# A nanobody against a helical face of a Veillonella PTS EIIA domain

The surface this binder covered was mostly helical, a mix of acidic, aromatic and small hydrophobic side chains with a short loop at one edge. It belonged to a PTS EIIA type-2 domain-containing protein from Veillonella, and our binder was a nanobody of 112 residues.

The target sequence was: MKITDLLKPQSILLNASPTNKADAIYTLGDLMDKGGNLSDKAEYLEAVFAREESGSTGLGDGIATPHAKSAGVKEAGLAAMVVPNGVDFEALDGQPSRLFFMIAAPEGAAIM

The starting nanobody was: EVQLVESGGGLVQAGGSLRLSCVASGIDIRNDGMAWYRQPPGNERDWVATIFRKYTQYADSVKGRFTVSRDNAKNTLYLQMNSLEPEDTATYYCWDRENKIWGQGTLVTVSS

Predicted complex (target, then binder):
Amino acid sequence: MKITDLLKPQSILLNASPTNKADAIYTLGDLMDKGGNLSDKAEYLEAVFAREESGSTGLGDGIATPHAKSAGVKEAGLAAMVVPNGVDFEALDGQPSRLFFMIAAPEGAAIM
Amino acid sequence: EVQLVESGGGLVQAGGSLRLSCVASGIDIRNDGMAWYRQPPGNERDWVATIFRKYTQYADSVKGRFTVSRDNAKNTLYLQMNSLEPEDTATYYCWDRENKIWGQGTLVTVSS
Repeated sequence: MKITDLLKPQSILLNASPTNKADAIYTLGDLMDKGGNLSDKAEYLEAVFAREESGSTGLGDGIATPHAKSAGVKEAGLAAMVVPNGVDFEALDGQPSRLFFMIAAPEGAAIM
Repeated sequence: EVQLVESGGGLVQAGGSLRLSCVASGIDIRNDGMAWYRQPPGNERDWVATIFRKYTQYADSVKGRFTVSRDNAKNTLYLQMNSLEPEDTATYYCWDRENKIWGQGTLVTVSS
């Protein structure tokens, strides 16, 4: 399986401007859905919000990796987003996040 | 027709409380990310709060004072504003992220 099978061009946004953490997650959810990976975007996003509550996926150094396994995911996939001006994602080092990779997996998948 | 209508704004003294409502018609907001924004006089529209299902997020300036909620049976979004300060003076708008629809706004004026 190639990375290009997981990260499709329609799931990439290189100049995004979300203004808050929820909007960043929503924008990535839209990108994931454009890739055809979701059977239920709202169910997937609920799982992402739930996962985020147990600890920010803003890893630091401007990078964040929101992710979840969900029954709303029919096919594993990635979405990518660049926020040149940064957005507060509650990153562990306190810095704005600028590079986002969202990961979606079906329930029972090994990659989460 | 699809629309969002805010109400509940008015004049209140500092330290007071208001509850804003946003009634949706022509759409079901149950599974949508919904948000409140505000536009102070002469300024840009600022994010205030977001709700998606049971998950909420708040701007730092309103945490602990404002509560966003939703009544799905009434298709209505609420913003409970407590401990109001003059800096909270603004026109308040509700926003449906999924449908990309703004309400018309309701003015809140907080006097010292």

Numbering ran sequentially along each chain and followed no antibody scheme. Every structure and outcome you will meet here came from computation, and none from experiment.

At the outset, the binder's CDR2 lay against the target's helix from A42 to E53 and also reached target A22. CDR3 faced the target's D23, Y26, D30 and K41, while CDR1 and the framework made smaller contacts. A script chose the mutations, and each variant was built on the current lead and compared with it.

## CDR3 beside the target's Y26

After E98D, the binder was predicted to hold the target more tightly. In CDR3, E98 had formed a salt bridge with target K41, but it also sat near the like charge of target D30. The shorter aspartate instead rested against target Y26 and hydrogen-bonded to it. Pulling the acid back probably eased repulsion while finding it a good partner. This variant became the current lead.

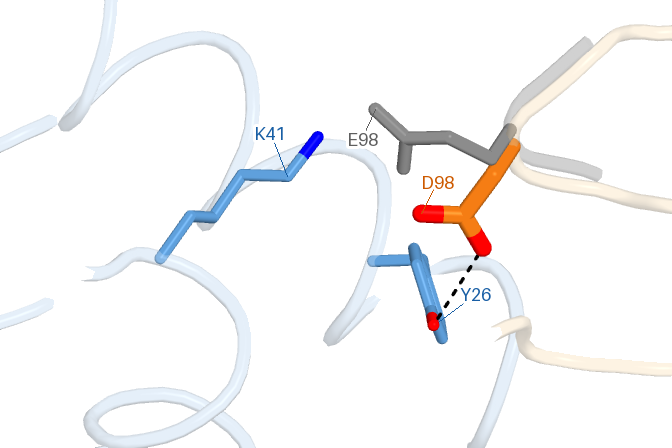
E98D with target Y26 and K41, showing the old side chain in gray, the new one in orange and the target's residues in blue. The close-ups each come from a single predicted structure, whose polar contacts are dashed; some don't hold up in repeat predictions, and the text doesn't count them.

For R97K, next door, predicted binding went sharply downward. The arginine had bridged to target D23 and D30, hydrogen-bonded to T27 and leaned on Y26. Lysine kept only the contacts with D23 and Y26. Its compact charge may have been costly to hold there with fewer partners to compensate. The current lead stood.

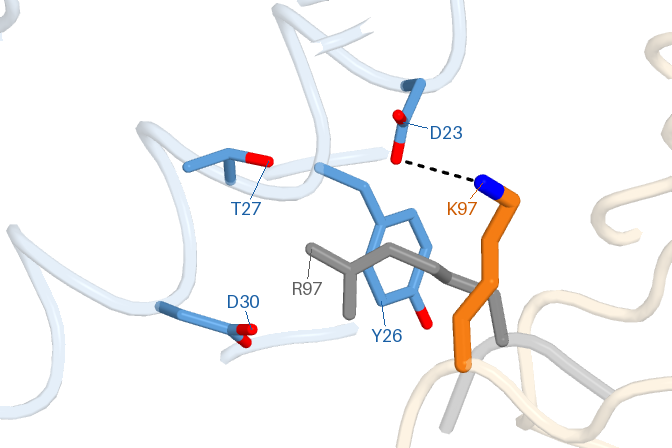
R97K with target D23, Y26, T27 and D30.

## CDR2 and CDR3 across the two helices

F52I+R53N, both in CDR2, was flagged for a large loss of predicted affinity. The binder's F52 had nestled among target Y26, A42, L45, E46 and F49, and isoleucine no longer reached A42 or E46. Asparagine replaced R53's salt bridge to target E46 with a hydrogen bond and let go of A42. Either change could have hurt, and neither was kept.

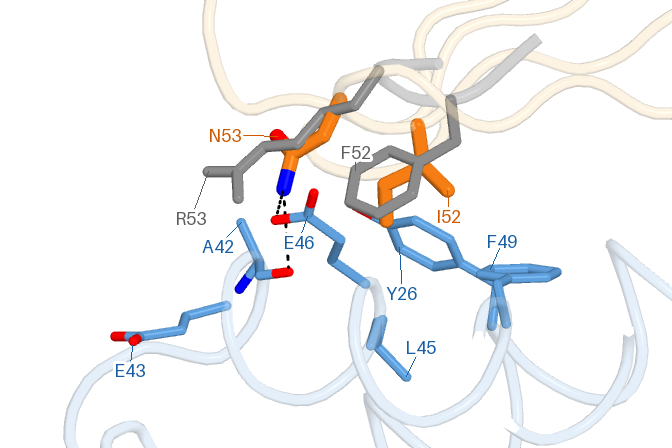
F52I+R53N with target Y26, A42, E43, L45, E46 and F49.

When we modeled Y55K, it appeared to impair binding severely. This CDR2 tyrosine had covered target F49, A50 and E53. With lysine, the binder could not be placed reliably, so there were no new contacts to read. A flexible, charged chain was presumably a poor substitute for a ring, even with acids nearby.

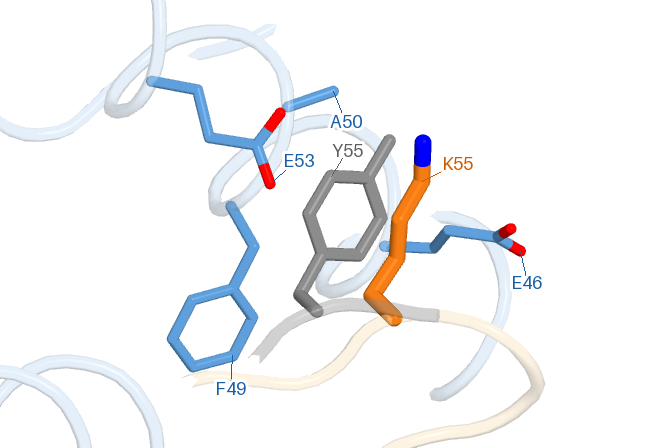
Y55K with target E46, F49, A50 and E53.

D98I was strongly unfavorable for predicted binding, and it too left the binder's position uncertain. Isoleucine could not reproduce the aspartate's hydrogen bond to target Y26, nor pair with the nearby target K41. That suggested a site suited to a short polar group, and the current lead kept D98.

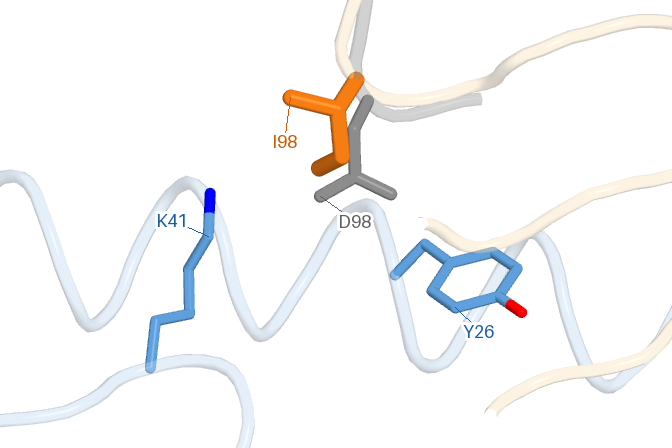
D98I with target Y26 and K41.

Under R53S, the interface was expected to become much weaker. Serine still hydrogen-bonded to target E46, but the arginine's salt bridge and its packing against target A42 and E46 were gone. The binder's D98 picked up a bridge to target K41, evidently too little to compensate. A long, positive side chain seemed to suit this acidic edge, so R53 stayed.

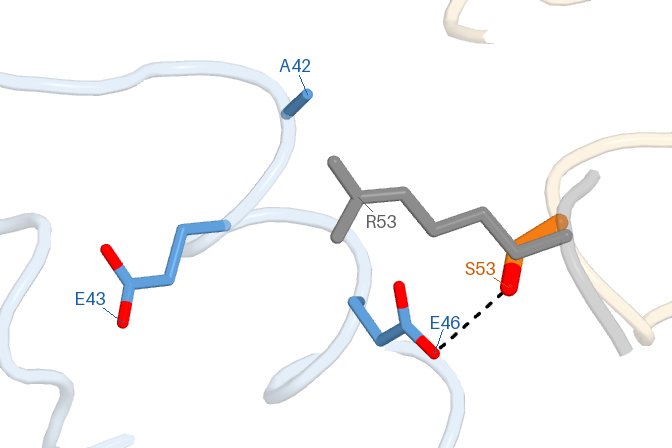
R53S with target A42, E43 and E46.

After Y55H+Q57F, the model pointed to tighter binding. Histidine kept a ring against target F49 and A50, also touched E46, and hydrogen-bonded to both E46 and E53. At binder position 57, glutamine had touched target K21 and A22 and bonded to the A22 backbone; phenylalanine instead lay against A22 and F49. The binder's D98 also bridged to target K41. We could not divide the credit between the mutations, and both went into the current lead.

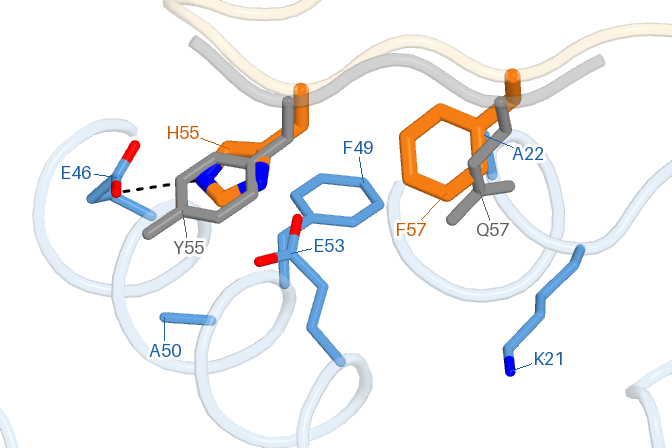
Y55H+Q57F with target K21, A22, E46, F49, A50 and E53.

## CDR1 against the target's Y26

With G33W, the direction of computed binding was steeply downward. The CDR1 glycine had hydrogen-bonded to target Y26 through its backbone. Tryptophan pressed against target A22, D23 and Y26, but that bond disappeared. Notice that extra contact did not help: the bulky ring probably obstructed a close approach that glycine allowed.

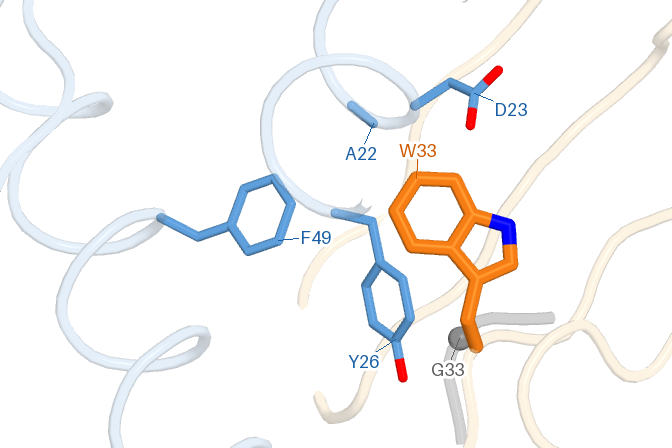
G33W with target A22, D23, Y26 and F49.

## CDR2 around the target's F49

F52L+H55Y raised a flag for lower predicted affinity. Leucine kept target Y26, L45 and F49 but lost A42 and E46. The restored tyrosine covered target E46, F49, A50 and E53 without histidine's hydrogen bonds, and the binder's R53 lost a bridge it had been making to target E43. The cost could not be assigned to either mutation, and the current lead was unchanged.

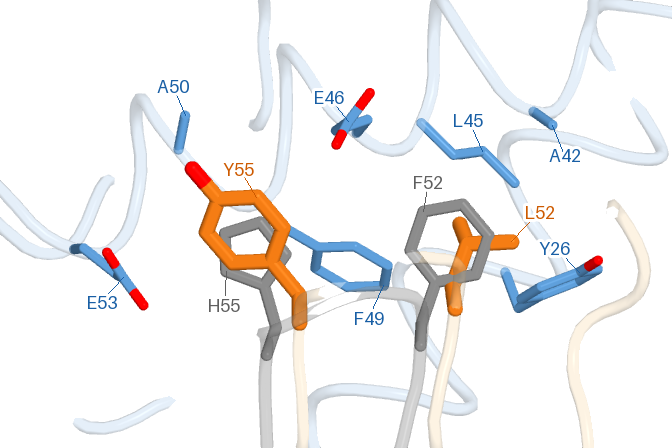
F52L+H55Y with target Y26, A42, L45, E46, F49, A50 and E53.

Modeled next was H55I, which appeared to weaken binding greatly. Isoleucine touched target F49, A50 and E53, but it lost E46 and could not hydrogen-bond to either glutamate. Hydrophobic contact alone was apparently no match for a polar ring here.

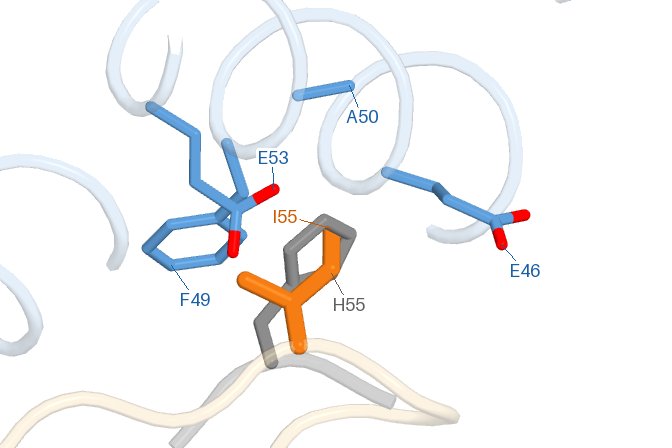
H55I with target E46, F49, A50 and E53.

R53S+F57I was computed to be highly unfavorable for binding. Serine traded the arginine's bridges to target E43 and E46 for a hydrogen bond to E46, while isoleucine touched target A22 and F49 as phenylalanine had. The binder's D98 also came away from target Y26. R53S alone had already been costly, so this told us little about position 57, and we kept neither mutation.

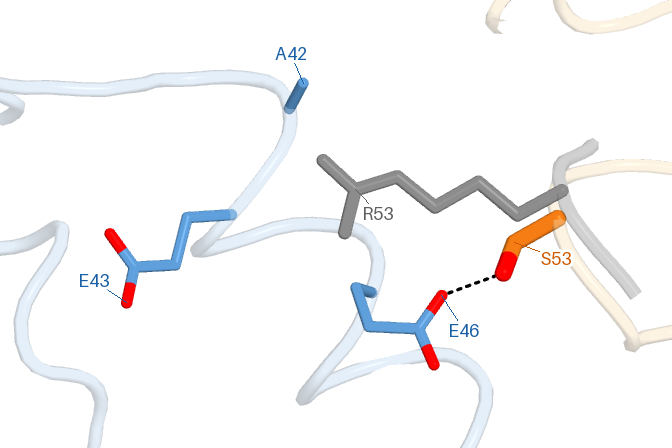
R53S with target A42, E43 and E46.

## The CDR3 edge near the target's D23 and D30

Under R97L, the modeled interface became stronger. Leucine gave up the salt bridges to target D23 and D30 and the hydrogen bond to T27, keeping only the contact with Y26. The binder's R53 also lost its bridge to target E46. The contacts alone did not explain the gain. Perhaps arginine's bridges had barely repaid the cost of stripping water from its charge, whereas leucine covered the tyrosine without that cost. R97L joined the current lead.

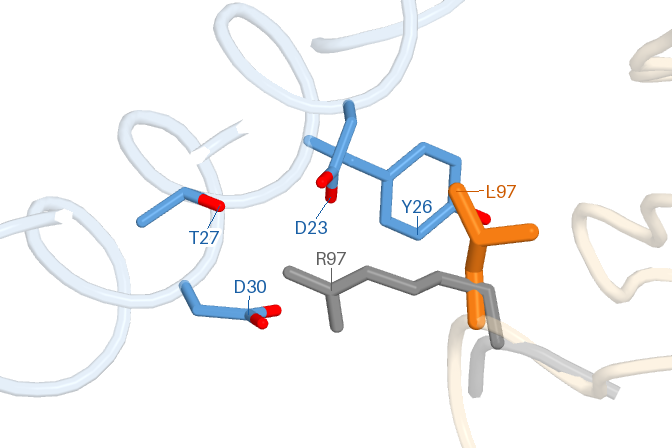
R97L with target D23, Y26, T27 and D30.

## The hollow between the target's Y26 and F49

After F52E, the binder was expected to bind far more loosely, and no dependable binding position emerged. Phenylalanine had filled a largely hydrophobic hollow lined by target Y26, A42, L45, E46 and F49. Glutamate would have put a negative charge there, beside E46, a likely reason for the loss.

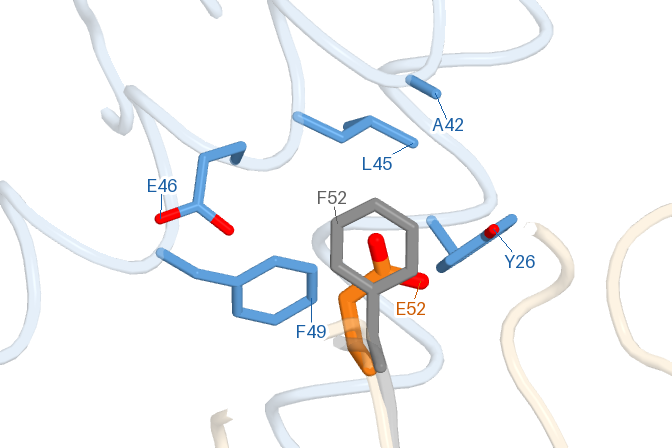
F52E, laid onto the earlier design's pose, with target Y26, A42, L45, E46 and F49.

For F52I on its own, the prediction again moved far downward. Isoleucine retained target Y26 and F49 but lost A42, L45 and E46, and the binder's D98 ended up near the like charge of target D30. Being hydrophobic was apparently not enough, as the branched side chain did not fill the space like a flat ring.

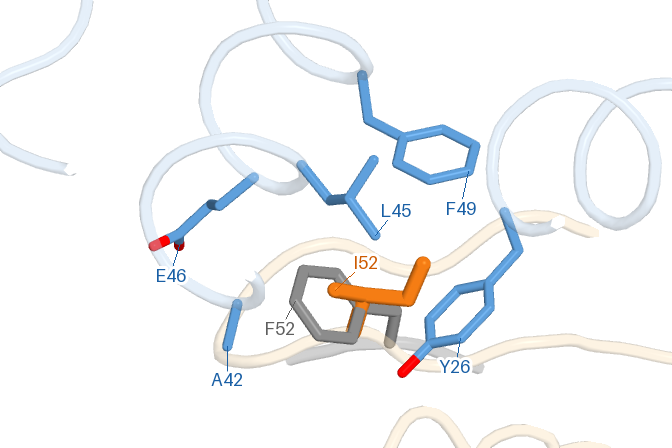
F52I with target Y26, A42, L45, E46 and F49.

F52L+H55T drew a warning of a large predicted drop in affinity. Leucine kept the phenylalanine's partners except target A42. Threonine hydrogen-bonded to target E46 and touched F49, but no longer reached A50 or E53, and the binder's F57 slipped off target A22. Removing both rings may have loosened the fit of CDR2 as a whole.

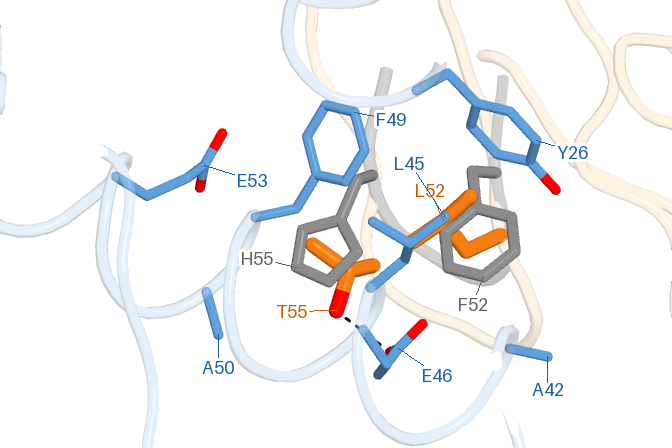
F52L+H55T with target Y26, A42, L45, E46, F49, A50 and E53.

In the model, N31Y+F52I appeared to damage binding badly. The CDR1 asparagine had only grazed target A42, and tyrosine found no lasting partner. Isoleucine at 52 lost target A42, while the binder's H55 lost its contact with target F49 and its bond to E53. F52I alone had caused a large predicted drop, so the effect of N31Y remained unclear. The current lead stayed in place.

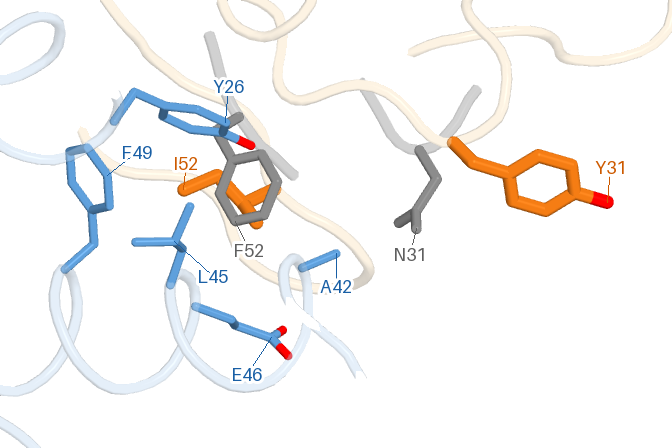
N31Y+F52I with target Y26, A42, L45, E46 and F49.

## Around the rim of the hollow

L97S was unfavorable for predicted binding. Serine still touched target Y26, and the binder's R53 regained its bridge to target E46, so the list of partners did not account for the decline. A small polar side chain probably shielded less of the tyrosine than leucine had.

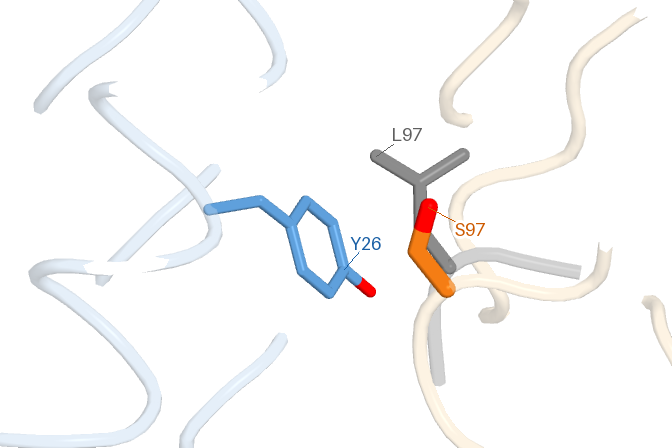
L97S with target Y26.

Under H55I, now tried with L97 in place, the interface was predicted to weaken. Isoleucine touched only target F49, losing A50 and the hydrogen bonds to E46 and E53. The penalty was milder than before, but again suggested that histidine's polar contacts mattered.

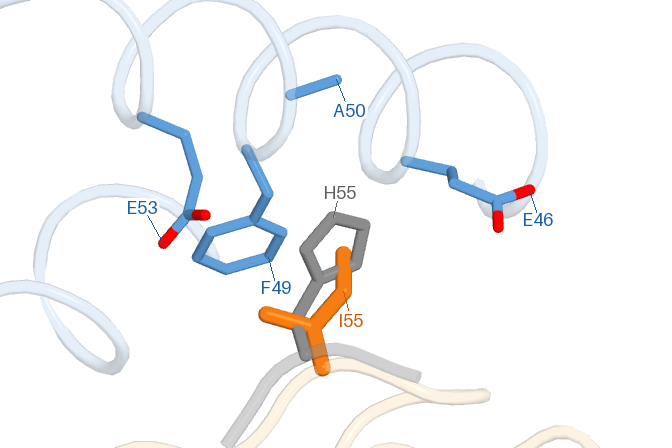
H55I with target E46, F49, A50 and E53.

After T50A, binding was computed to be much looser. This CDR2 threonine had sat against target A22, which alanine hardly reached. The binder's Y37 gained a hydrogen bond to target T19, but that did not make up the difference. Trimming the side chain probably left a gap, and the current lead kept T50.

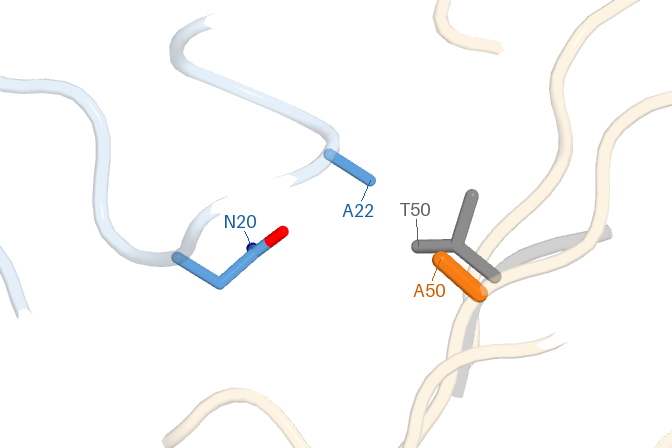
T50A with target N20 and A22.

## The whole interface

The best design carried Y55H+Q57F+R97L+E98D. It was predicted to bind far better than the starting nanobody, and its interface was modeled with confidence.

Its sequence was: EVQLVESGGGLVQAGGSLRLSCVASGIDIRNDGMAWYRQPPGNERDWVATIFRKHTFYADSVKGRFTVSRDNAKNTLYLQMNSLEPEDTATYYCWDLDNKIWGQGTLVTVSS

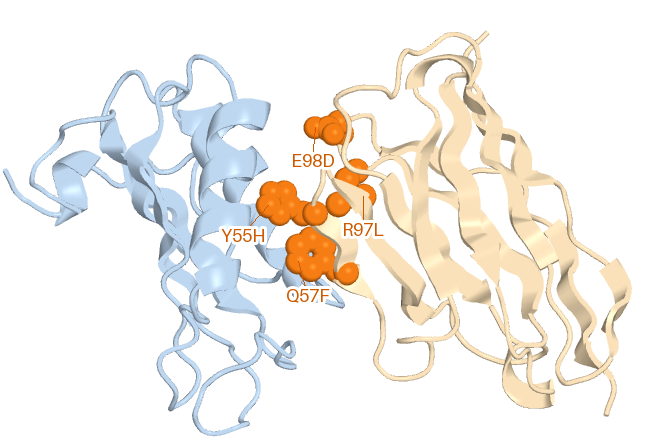
The whole final complex, with the target in pale blue, the binder in pale orange and the side chains that differ from the start as orange spheres.

So what did this target want from a binder? The predictions favored an aromatic ring at binder position 52, filling the hollow between target Y26 and F49. Beside it, they favored a long, positive arginine at 53 for the target's acidic E43 and E46, and histidine at 55 to cover F49 while hydrogen-bonding to E46 and E53. Phenylalanine at 57 fitted against target A22 and F49, though its own contribution was never isolated.

Around target Y26, the predictions favored glycine at binder position 33, hydrophobic leucine at 97, and a short acid at 98 that could bond to Y26 and pair with K41. Threonine at 50 supplied contact with target A22. The binder's W47 against target N20, and its K100 bridging to target D30, completed the interface but were never varied.

The changes to avoid, by these predictions, were an acid or an aliphatic side chain at binder position 52, shorter side chains at 50 or 53, loss of the ring at 55, bulk at 33, lysine or serine at 97, and a hydrophobic replacement at 98. Acidic as this surface was, the predictions favored positive charge only in particular places, with close-fitting rings and hydrophobic side chains over the target's Y26 and F49.